# Designing a minibinder against a Paenibacillus DMP19 protein

The target was the DNA mimic protein DMP19 C-terminal domain-containing protein from Paenibacillus.

Target sequence: MENIGELVRGLLPKDDLSTLSSEAIVEHIAMNMHKNELVKLRDRETFVQLPVVLQDILLLLDFDIELQMNGIVGFLENSTGFYLEETIQALNRIRATKDFEIMTGIKRLLDSKGVTPMHLKENVNQLSLYQVTNVAVTHGDDLSEVLVEIDAYAENLYLYRDSDNIFDLLFIYLQENKIHLYSYAK

Starting binder sequence: MKYALLFMIEQVKHGKSFKLQNKNPKEGLSLEISGKKEDDNATLRDYASDGKPKIISKKKLIEWLEKKL

Predicted complex (target, then binder):
Amino acid sequence: MENIGELVRGLLPKDDLSTLSSEAIVEHIAMNMHKNELVKLRDRETFVQLPVVLQDILLLLDFDIELQMNGIVGFLENSTGFYLEETIQALNRIRATKDFEIMTGIKRLLDSKGVTPMHLKENVNQLSLYQVTNVAVTHGDDLSEVLVEIDAYAENLYLYRDSDNIFDLLFIYLQENKIHLYSYAK
Amino acid sequence: MKYALLFMIEQVKHGKSFKLQNKNPKEGLSLEISGKKEDDNATLRDYASDGKPKIISKKKLIEWLEKKL
Repeated sequence: MENIGELVRGLLPKDDLSTLSSEAIVEHIAMNMHKNELVKLRDRETFVQLPVVLQDILLLLDFDIELQMNGIVGFLENSTGFYLEETIQALNRIRATKDFEIMTGIKRLLDSKGVTPMHLKENVNQLSLYQVTNVAVTHGDDLSEVLVEIDAYAENLYLYRDSDNIFDLLFIYLQENKIHLYSYAK
Repeated sequence: MKYALLFMIEQVKHGKSFKLQNKNPKEGLSLEISGKKEDDNATLRDYASDGKPKIISKKKLIEWLEKKL
């Protein structure tokens, strides 16, 4: 088992966390979370051992990045999709109500059709790297209807609303929960 | 969008290729970047402009992305 304390210290600012703004802490995490040695923090066995506030920061950063890069179907069919339920819970914990409701509706739709993120990921893994991909080529016609409905749900998914910006909410949430990170700081 | 931009800047440093789909109607940022780890240059397609491939140094591309922050 990797030394989780050392991995978390590599992810967090070296400064006294109590003196840093929530935004400074999240920015430092965002700049470091994709480094090769720190990617292990998202392996499920390691991830579940992290403080919940740190889990939520990683979940919401991954959600934001994947949504902007590849859309909702990309989020679901890539490794981020294995954390769909946890991502929904993170949105709830920070009180991002609109995005929480939309993502809950998406999960409910997947559940109603018996489709799991693992099923989607397996379809992606079977494709040739050189194929031009679309939903029907990747997942077949029977799943493509469900994924079109998911895209329709996701039309209202907007993380940066003026009154409901998920990062403004995350910063408030982190401010209230920073104490859970202090044991890792130097 | 800030954290997606920070991610893109980090990926350019490592020569990764990626595509940004603009789901935010207020920002108009949609692009493709490709490159090789060992090269100093990358190819940028800016779909908010003309979408044609342009060769750009990774240093200038990072600066361009940083201006979007």

All structures and binding outcomes described here are predictions from modelled interfaces, not measurements.

Step 1. With isoleucine in place of Met8 in the binder's first helix and glycine in place of Lys19 in its first strand, predicted binding was about the same. Ile8 lay against the target's Met69 as the methionine had, so either hydrophobic side chain seemed to serve. Lys19 had only grazed Met69, leaving little to lose. The binder's Asn22 picked up a hydrogen bond to the backbone of the target's Gln68, without evident benefit. The starting design remained the running best.

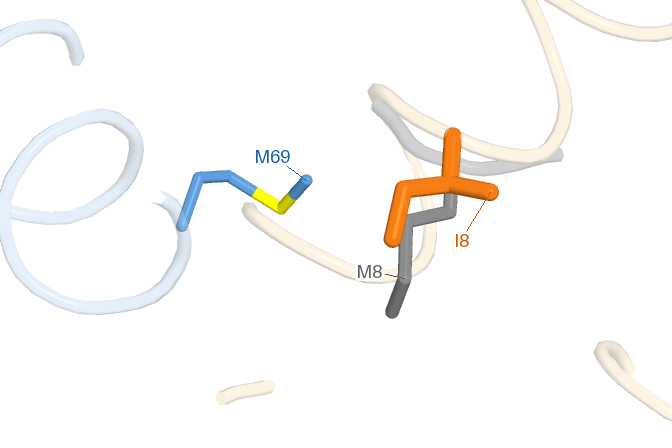
Isoleucine in place of Met8 beside the target's Met69, with the old side chain gray, the new one orange and target residues blue, as in the other close-ups. In every panel, a dashed line is a polar contact in that particular model; the text counts only contacts that most of the models share.

Step 2. The variant with lysine in place of Leu20 and phenylalanine in place of Gln21, both in the first strand, showed improved predicted binding. Leu20 had simply rested on the target's Met69. Lysine, a hydrocarbon stem with a polar tip, kept that contact, packed against the target's Gln68 and hydrogen-bonded to its backbone. Gln21 had only skimmed the surface, whereas Phe21 made a main-chain hydrogen bond with Met69. Nearby, the binder's Lys23 formed a salt bridge with the target's Asp151. A better-anchored strand probably explained the gain, though neither substitution could claim it alone. Both were carried forward in the new running best.

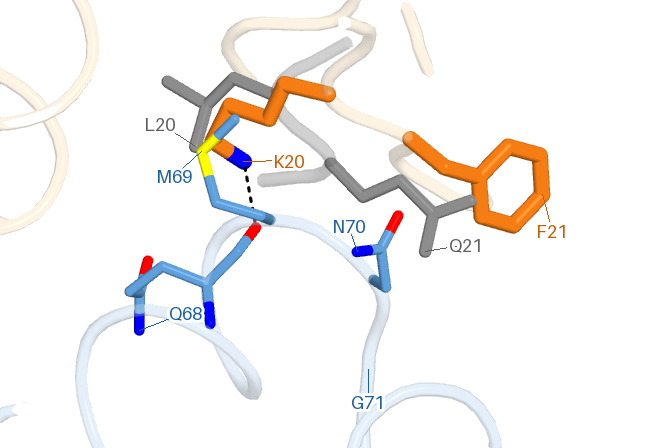
Lysine in place of Leu20 and phenylalanine in place of Gln21, with the target's Gln68, Met69, Asn70 and Gly71.

Step 3. With leucine in place of Lys2 and aspartate in place of Glu10, both in the first helix, computed affinity decreased sharply. Lys2 had formed salt bridges with the target's Glu23 and Glu27, while the uncharged leucine found no lasting contact. Position 10 was marginal with either acid. The Lys23 salt bridge to the target's Asp151 also went, and new packing by the binder's Phe21 and Pro25 did not make up the deficit. Removing a positive charge from an acidic patch was the likeliest cause, and the running best stood.

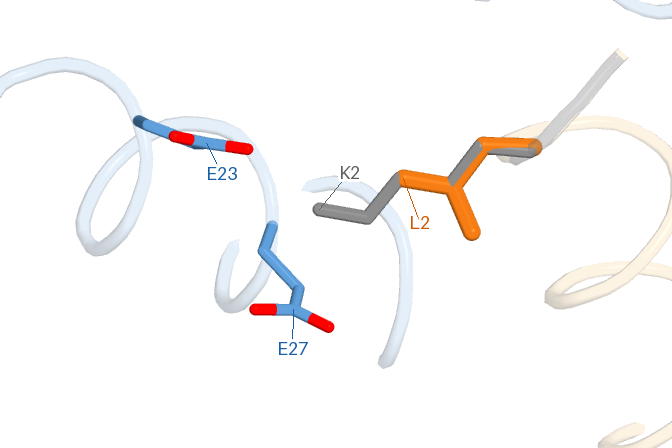
Leucine in place of Lys2, with the target's Glu23 and Glu27.

Step 4. Tyrosine in place of Phe7 in the first helix, together with proline in place of Lys23 in the loop after the first strand, was expected to make binding much weaker. Phe7 had sat against the target's His34, Ile65 and Met69, and the tyrosine no longer reached Met69. Proline could not continue the salt bridge to the target's Asp151 and only brushed Leu67 and Gly71. The binder shifted on the target, and Phe21 lost its main-chain hydrogen bond. The damage may have come from that displacement more than from either side chain itself. The pair was dropped.

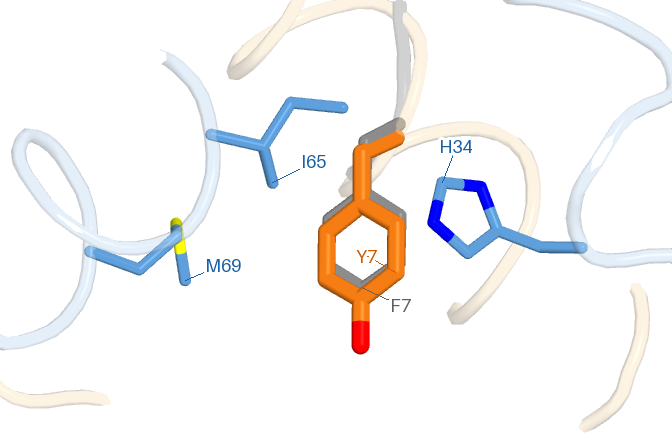
Tyrosine in place of Phe7, with the target's His34, Ile65 and Met69.

Step 5. With phenylalanine in place of Tyr3 in the first helix and leucine in place of Lys20, the modelled grip on the target loosened greatly. The ring at position 3 stayed on the target's Val26, Ala30, Leu61 and Phe167, leaving Ile65 and reaching Glu27 and Phe171. The clearer losses were in the strand: Leu20 could not donate lysine's hydrogen bond to the target's Gln68 and hardly met Met69. The binder's Phe18 also left Met69, and Lys23 left the target's Asp151. This suggested a loosened strand, although a cost from the missing tyrosine hydroxyl could not be excluded. Neither substitution was kept.

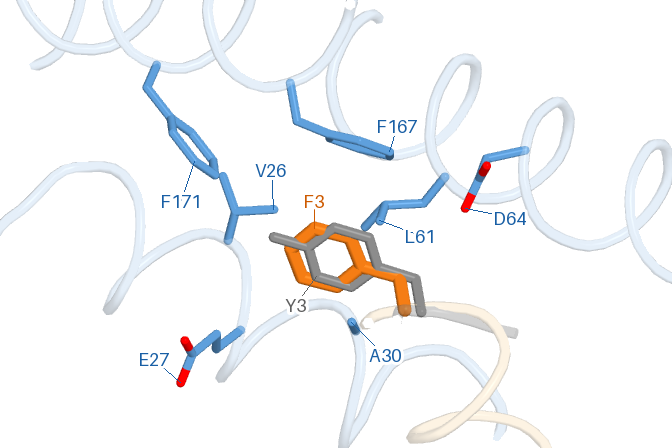
Phenylalanine in place of Tyr3, with the target's Val26, Glu27, Ala30, Leu61, Asp64, Phe167 and Phe171.

Step 6. Incorporating leucine in place of Phe18 and asparagine in place of Phe21, both in the first strand, was predicted to reduce affinity substantially. Leu18 still packed on the target's Met69, but at position 21 the main-chain bond to Met69 gave way to a backbone hydrogen bond with Asn70. The binder moved, gaining a hydrogen bond from Lys16 to the target's Asn36 and losing the Lys23 salt bridge. The aromatic rings may have helped seat the strand in a way that smaller side chains could not. The running best was unchanged.

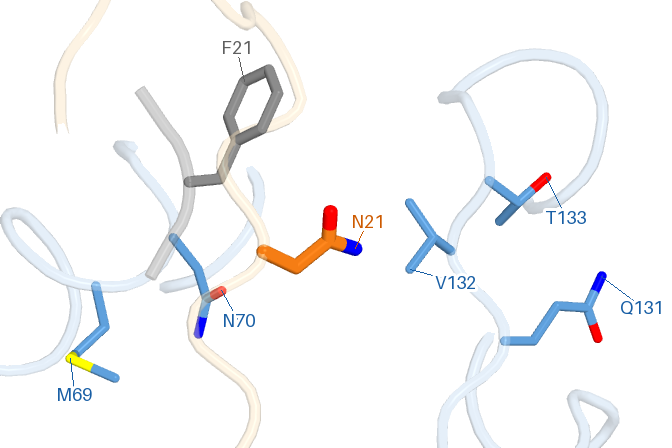
Asparagine in place of Phe21, with the target's Met69, Asn70, Gln131, Val132 and Thr133.

Step 7. With tyrosine in place of Phe7 and glutamine in place of His14, both in the first helix, the design was predicted to be a superior binder. This time Tyr7 preserved the phenylalanine's packing on the target's His34, Ile65 and Met69, so tyrosine alone was unlikely to explain step 4. His14 had made no consistent contact, but the more flexible glutamine hydrogen-bonded to the backbone of His34, and the binder's Glu10 settled against that same residue. This added hold on the target's loop plausibly drove the improvement, though glutamine was not tested alone. Both substitutions entered the running best.

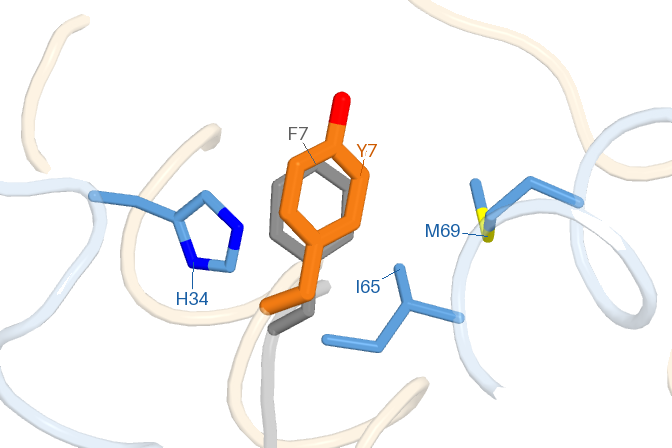
Tyrosine in place of Phe7, shown against the target's His34, Ile65 and Met69.

Step 8. The variant with methionine in place of Ala4 in the first helix and threonine in place of Lys19 showed essentially unchanged predicted binding. Ala4 had touched the target's Gln68, and the longer methionine extended to Met69 as well. Meanwhile the binder's Phe18 came off Met69, and Lys2 stopped packing against the target's Glu27, so gains and losses may have cancelled. Position 19 again stayed at the fringe. The variant was not adopted.

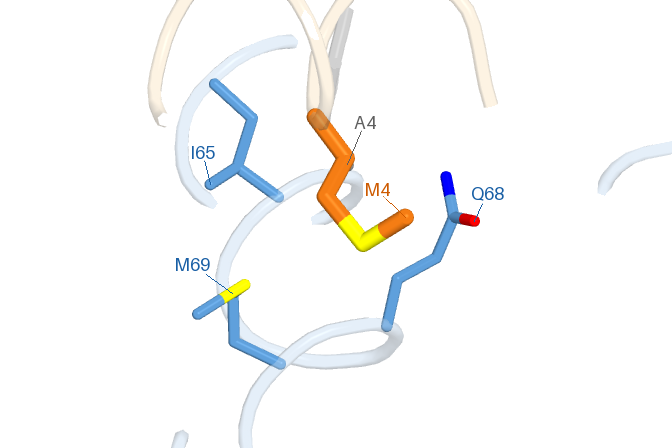
Methionine in place of Ala4, with the target's Ile65, Gln68 and Met69.

Step 9. With valine in place of Ala4 and histidine in place of Gln14, predicted affinity decreased markedly. Valine touched more of the target than alanine had, adding Asp64, Ile65 and Met69 to Gln68. However, the binder's Tyr3 lost the target's Ile65, and Lys20 lost its bond to Gln68. Restoring His14 removed the hydrogen bond to the target's His34, and Glu10 let go too. New contacts from the binder's Lys16 and Pro25 did not compensate. Beyond the likely cost of losing glutamine, valine's branch close to the backbone may have crowded its neighbours where flexible methionine had been tolerated. The running best stood.

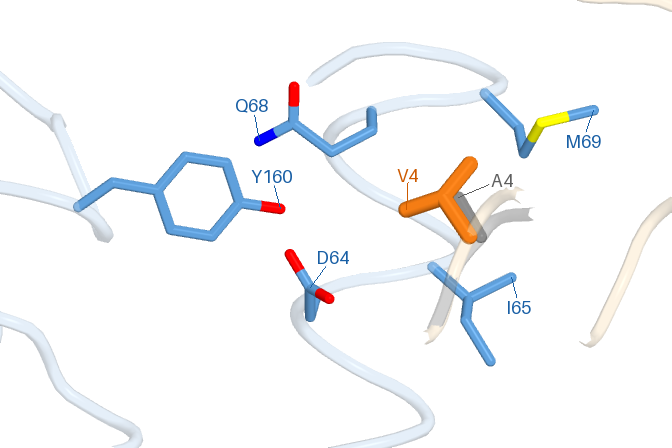
Valine in place of Ala4, with the target's Asp64, Ile65, Gln68, Met69 and Tyr160.

Step 10. Leucine in place of Phe18, combined with glutamine in place of Lys20, was expected to make binding far weaker. Leu18 now scarcely reached the target's Met69. Gln20 kept the hydrogen bond to the backbone of the target's Gln68 and the contact with Met69, but no longer packed against Gln68. That hydrogen bond was evidently not sufficient, and the strand seemed to need bulk or positive charge as well. Both substitutions were discarded.

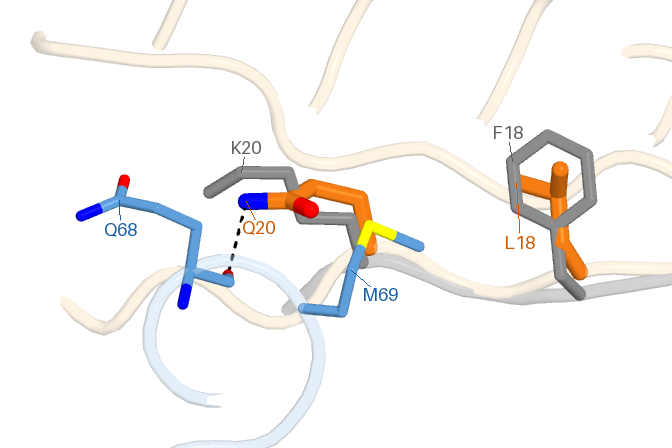
Glutamine in place of Lys20 and leucine in place of Phe18, with the target's Gln68 and Met69.

Step 11. With histidine in place of Met1 at the binder's amino terminus and isoleucine in place of Tyr3, the predicted grip loosened drastically. The variant could not be placed reliably on the target, so its contacts were unknown. Met1 had made a backbone hydrogen bond to the target's Tyr160, and Tyr3 had covered the hydrophobic patch of Val26, Ala30, Leu61, Ile65 and Phe167. Since a backbone bond depends less on side-chain identity, losing the broad aromatic ring was the more probable culprit. The running best was retained.

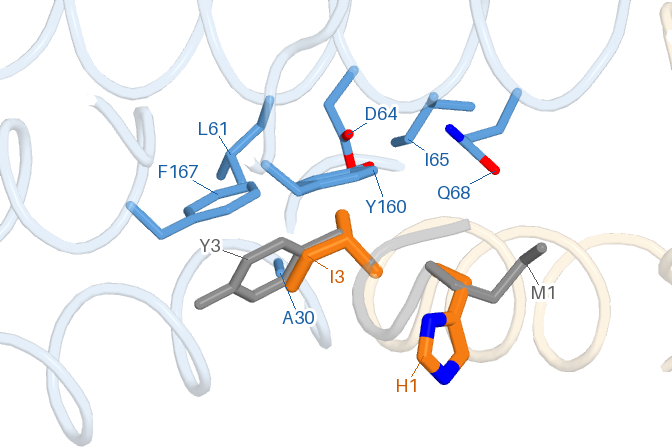
Isoleucine in place of Tyr3 and histidine in place of Met1, with the target's Ala30, Leu61, Asp64, Ile65, Gln68, Tyr160 and Phe167.

Step 12. Incorporating isoleucine in place of Leu5 in the first helix and proline in place of Lys23 was predicted to boost affinity. Neither position held a stable contact before or after, and the only change was that Lys2 ceased packing on the target's Glu27, so the contacts did not explain the gain. Unlike in step 4, Lys23 had no salt bridge to give up by this stage. Proline may have stiffened the loop, or isoleucine improved the binder's own packing. Both were carried into the running best.

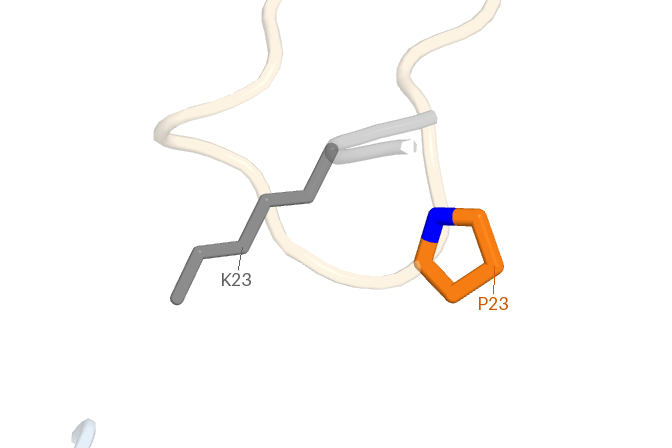
Proline in place of Lys23, with the old binder laid onto the new pose and no target residue near enough to draw.

Step 13. With tyrosine in place of Leu6 in the first helix and isoleucine in place of Gly28 in a loop, the design was predicted to be a much inferior binder. Leu6 had packed on the target's Met31. Tyrosine kept that contact, added Ala30 and Glu27, and hydrogen-bonded to Glu27, while the binder's Glu10 reached the target's Lys35. Against this, Lys2 lost its salt bridge to Glu27, and Phe21 left the target's Asn70. Position 28 stayed off the interface, but a branched residue may have strained a loop that relied on glycine's flexibility. The pair was rejected.

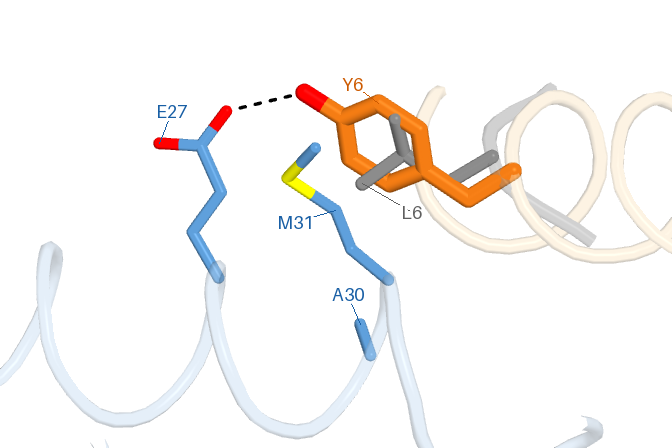
Tyrosine in place of Leu6, with the target's Glu27, Ala30 and Met31.

Step 14. The variant with tyrosine in place of Leu6 and aspartate in place of Asn22, just past the first strand, showed greatly reduced predicted binding. Tyr6 and Glu10 made the same new contacts as in step 13, and the binder's Lys16 bonded to the target's Asn36. Position 22 had no persistent contact in either form, so the contacts left the drop unexplained. An extra negative charge may have been unwelcome near an acidic target. The running best stood.

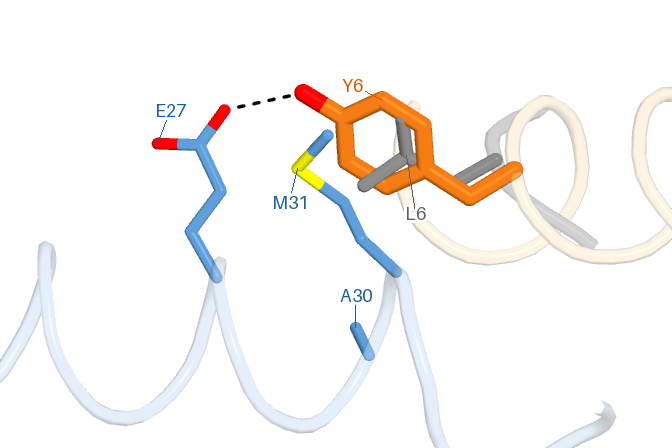
Tyrosine in place of Leu6 in the Asp22 variant, with the target's Glu27, Ala30 and Met31.

Step 15. With tyrosine in place of Leu6 and glutamate in place of Ser34 in the binder's second strand, computed affinity was roughly maintained. Tyr6 repeated its contacts with the target's Glu27, Ala30 and Met31, and Glu34 just grazed the target's Tyr130, where serine had made no regular contact. Unless glutamate was masking a penalty, Tyr6 was about neutral, which pointed to Ile28 and Asp22 as the liabilities in the previous two steps. Neither substitution was adopted.

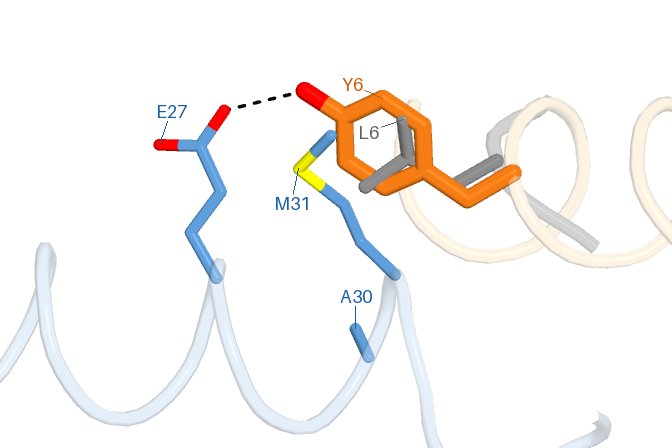
Tyrosine in place of Leu6 in the Glu34 variant, with the target's Glu27, Ala30 and Met31.

Step 16. Alanine in place of Phe18, along with leucine in place of Lys20, was expected to make binding much weaker. Alanine was too short to do more than brush the target's Met69. Leu20 packed on the target's Gln68 and Met69 but lacked lysine's hydrogen bond, and Phe21 lost its main-chain bond to Met69. Hydrophobic contact at position 20 apparently could not hold the strand once these other ties were gone. The running best did not change.

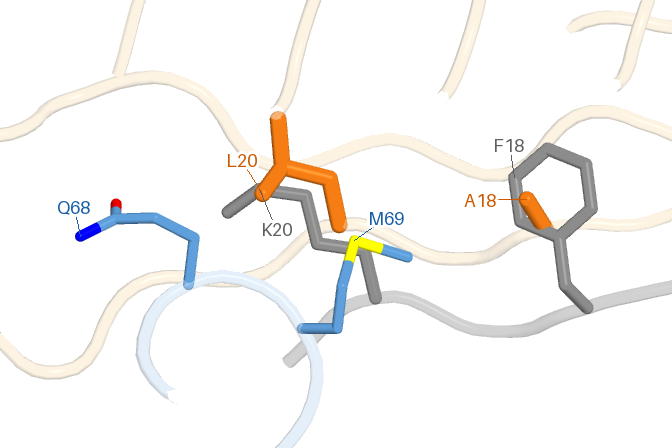
Leucine in place of Lys20 and alanine in place of Phe18, with the target's Gln68 and Met69.

The best design overall came from step 12 and differed from the start by Ile5, Tyr7, Gln14, Lys20, Phe21 and Pro23. It was predicted to bind far better than the starting design, with a confidently modelled interface.

Final binder sequence: MKYAILYMIEQVKQGKSFKKFNPNPKEGLSLEISGKKEDDNATLRDYASDGKPKIISKKKLIEWLEKKL

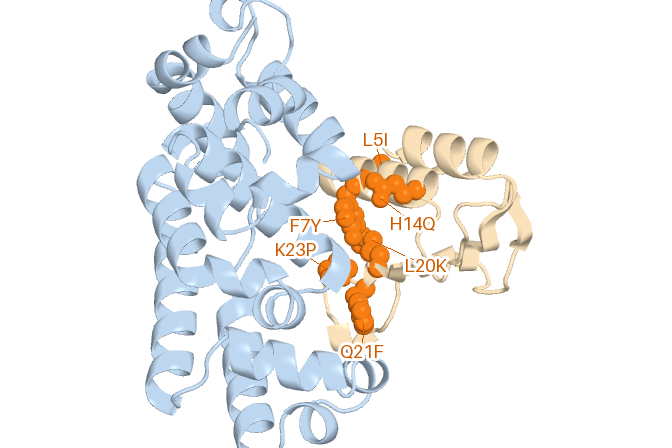
The whole final complex, with the target pale blue, the binder pale orange and the side chains that differ from the start as orange spheres.

The predictions favored a binder whose first helix covers the target's hydrophobic surface and is secured by polar contacts at either end. They favored lysine at binder position 2 for the target's Glu23 and Glu27, tyrosine at 3 for the patch around Leu61 and Phe167, an aromatic ring at 7 for His34, Ile65 and Met69, and glutamine at 14 for the His34 backbone. Alanine sufficed at 4, leucine at 6, and methionine or isoleucine at 8. In the strand, they favored phenylalanines at 18 and 21 and lysine at 20, gathered around the target's Gln68, Met69 and Asn70, with hydrogen bonds to that segment's backbone. Position 19 was permissive.

The predictions disfavored removing the charge at binder position 2, shrinking the aromatic residues, replacing Lys20, and introducing valine at 4, aspartate at 22 or isoleucine at 28. Because substitutions came in pairs, each of these assignments is an inference. Extra contacts alone did not reliably improve predicted binding, and proline at 23 was favored only in a design where that position had no salt bridge to lose.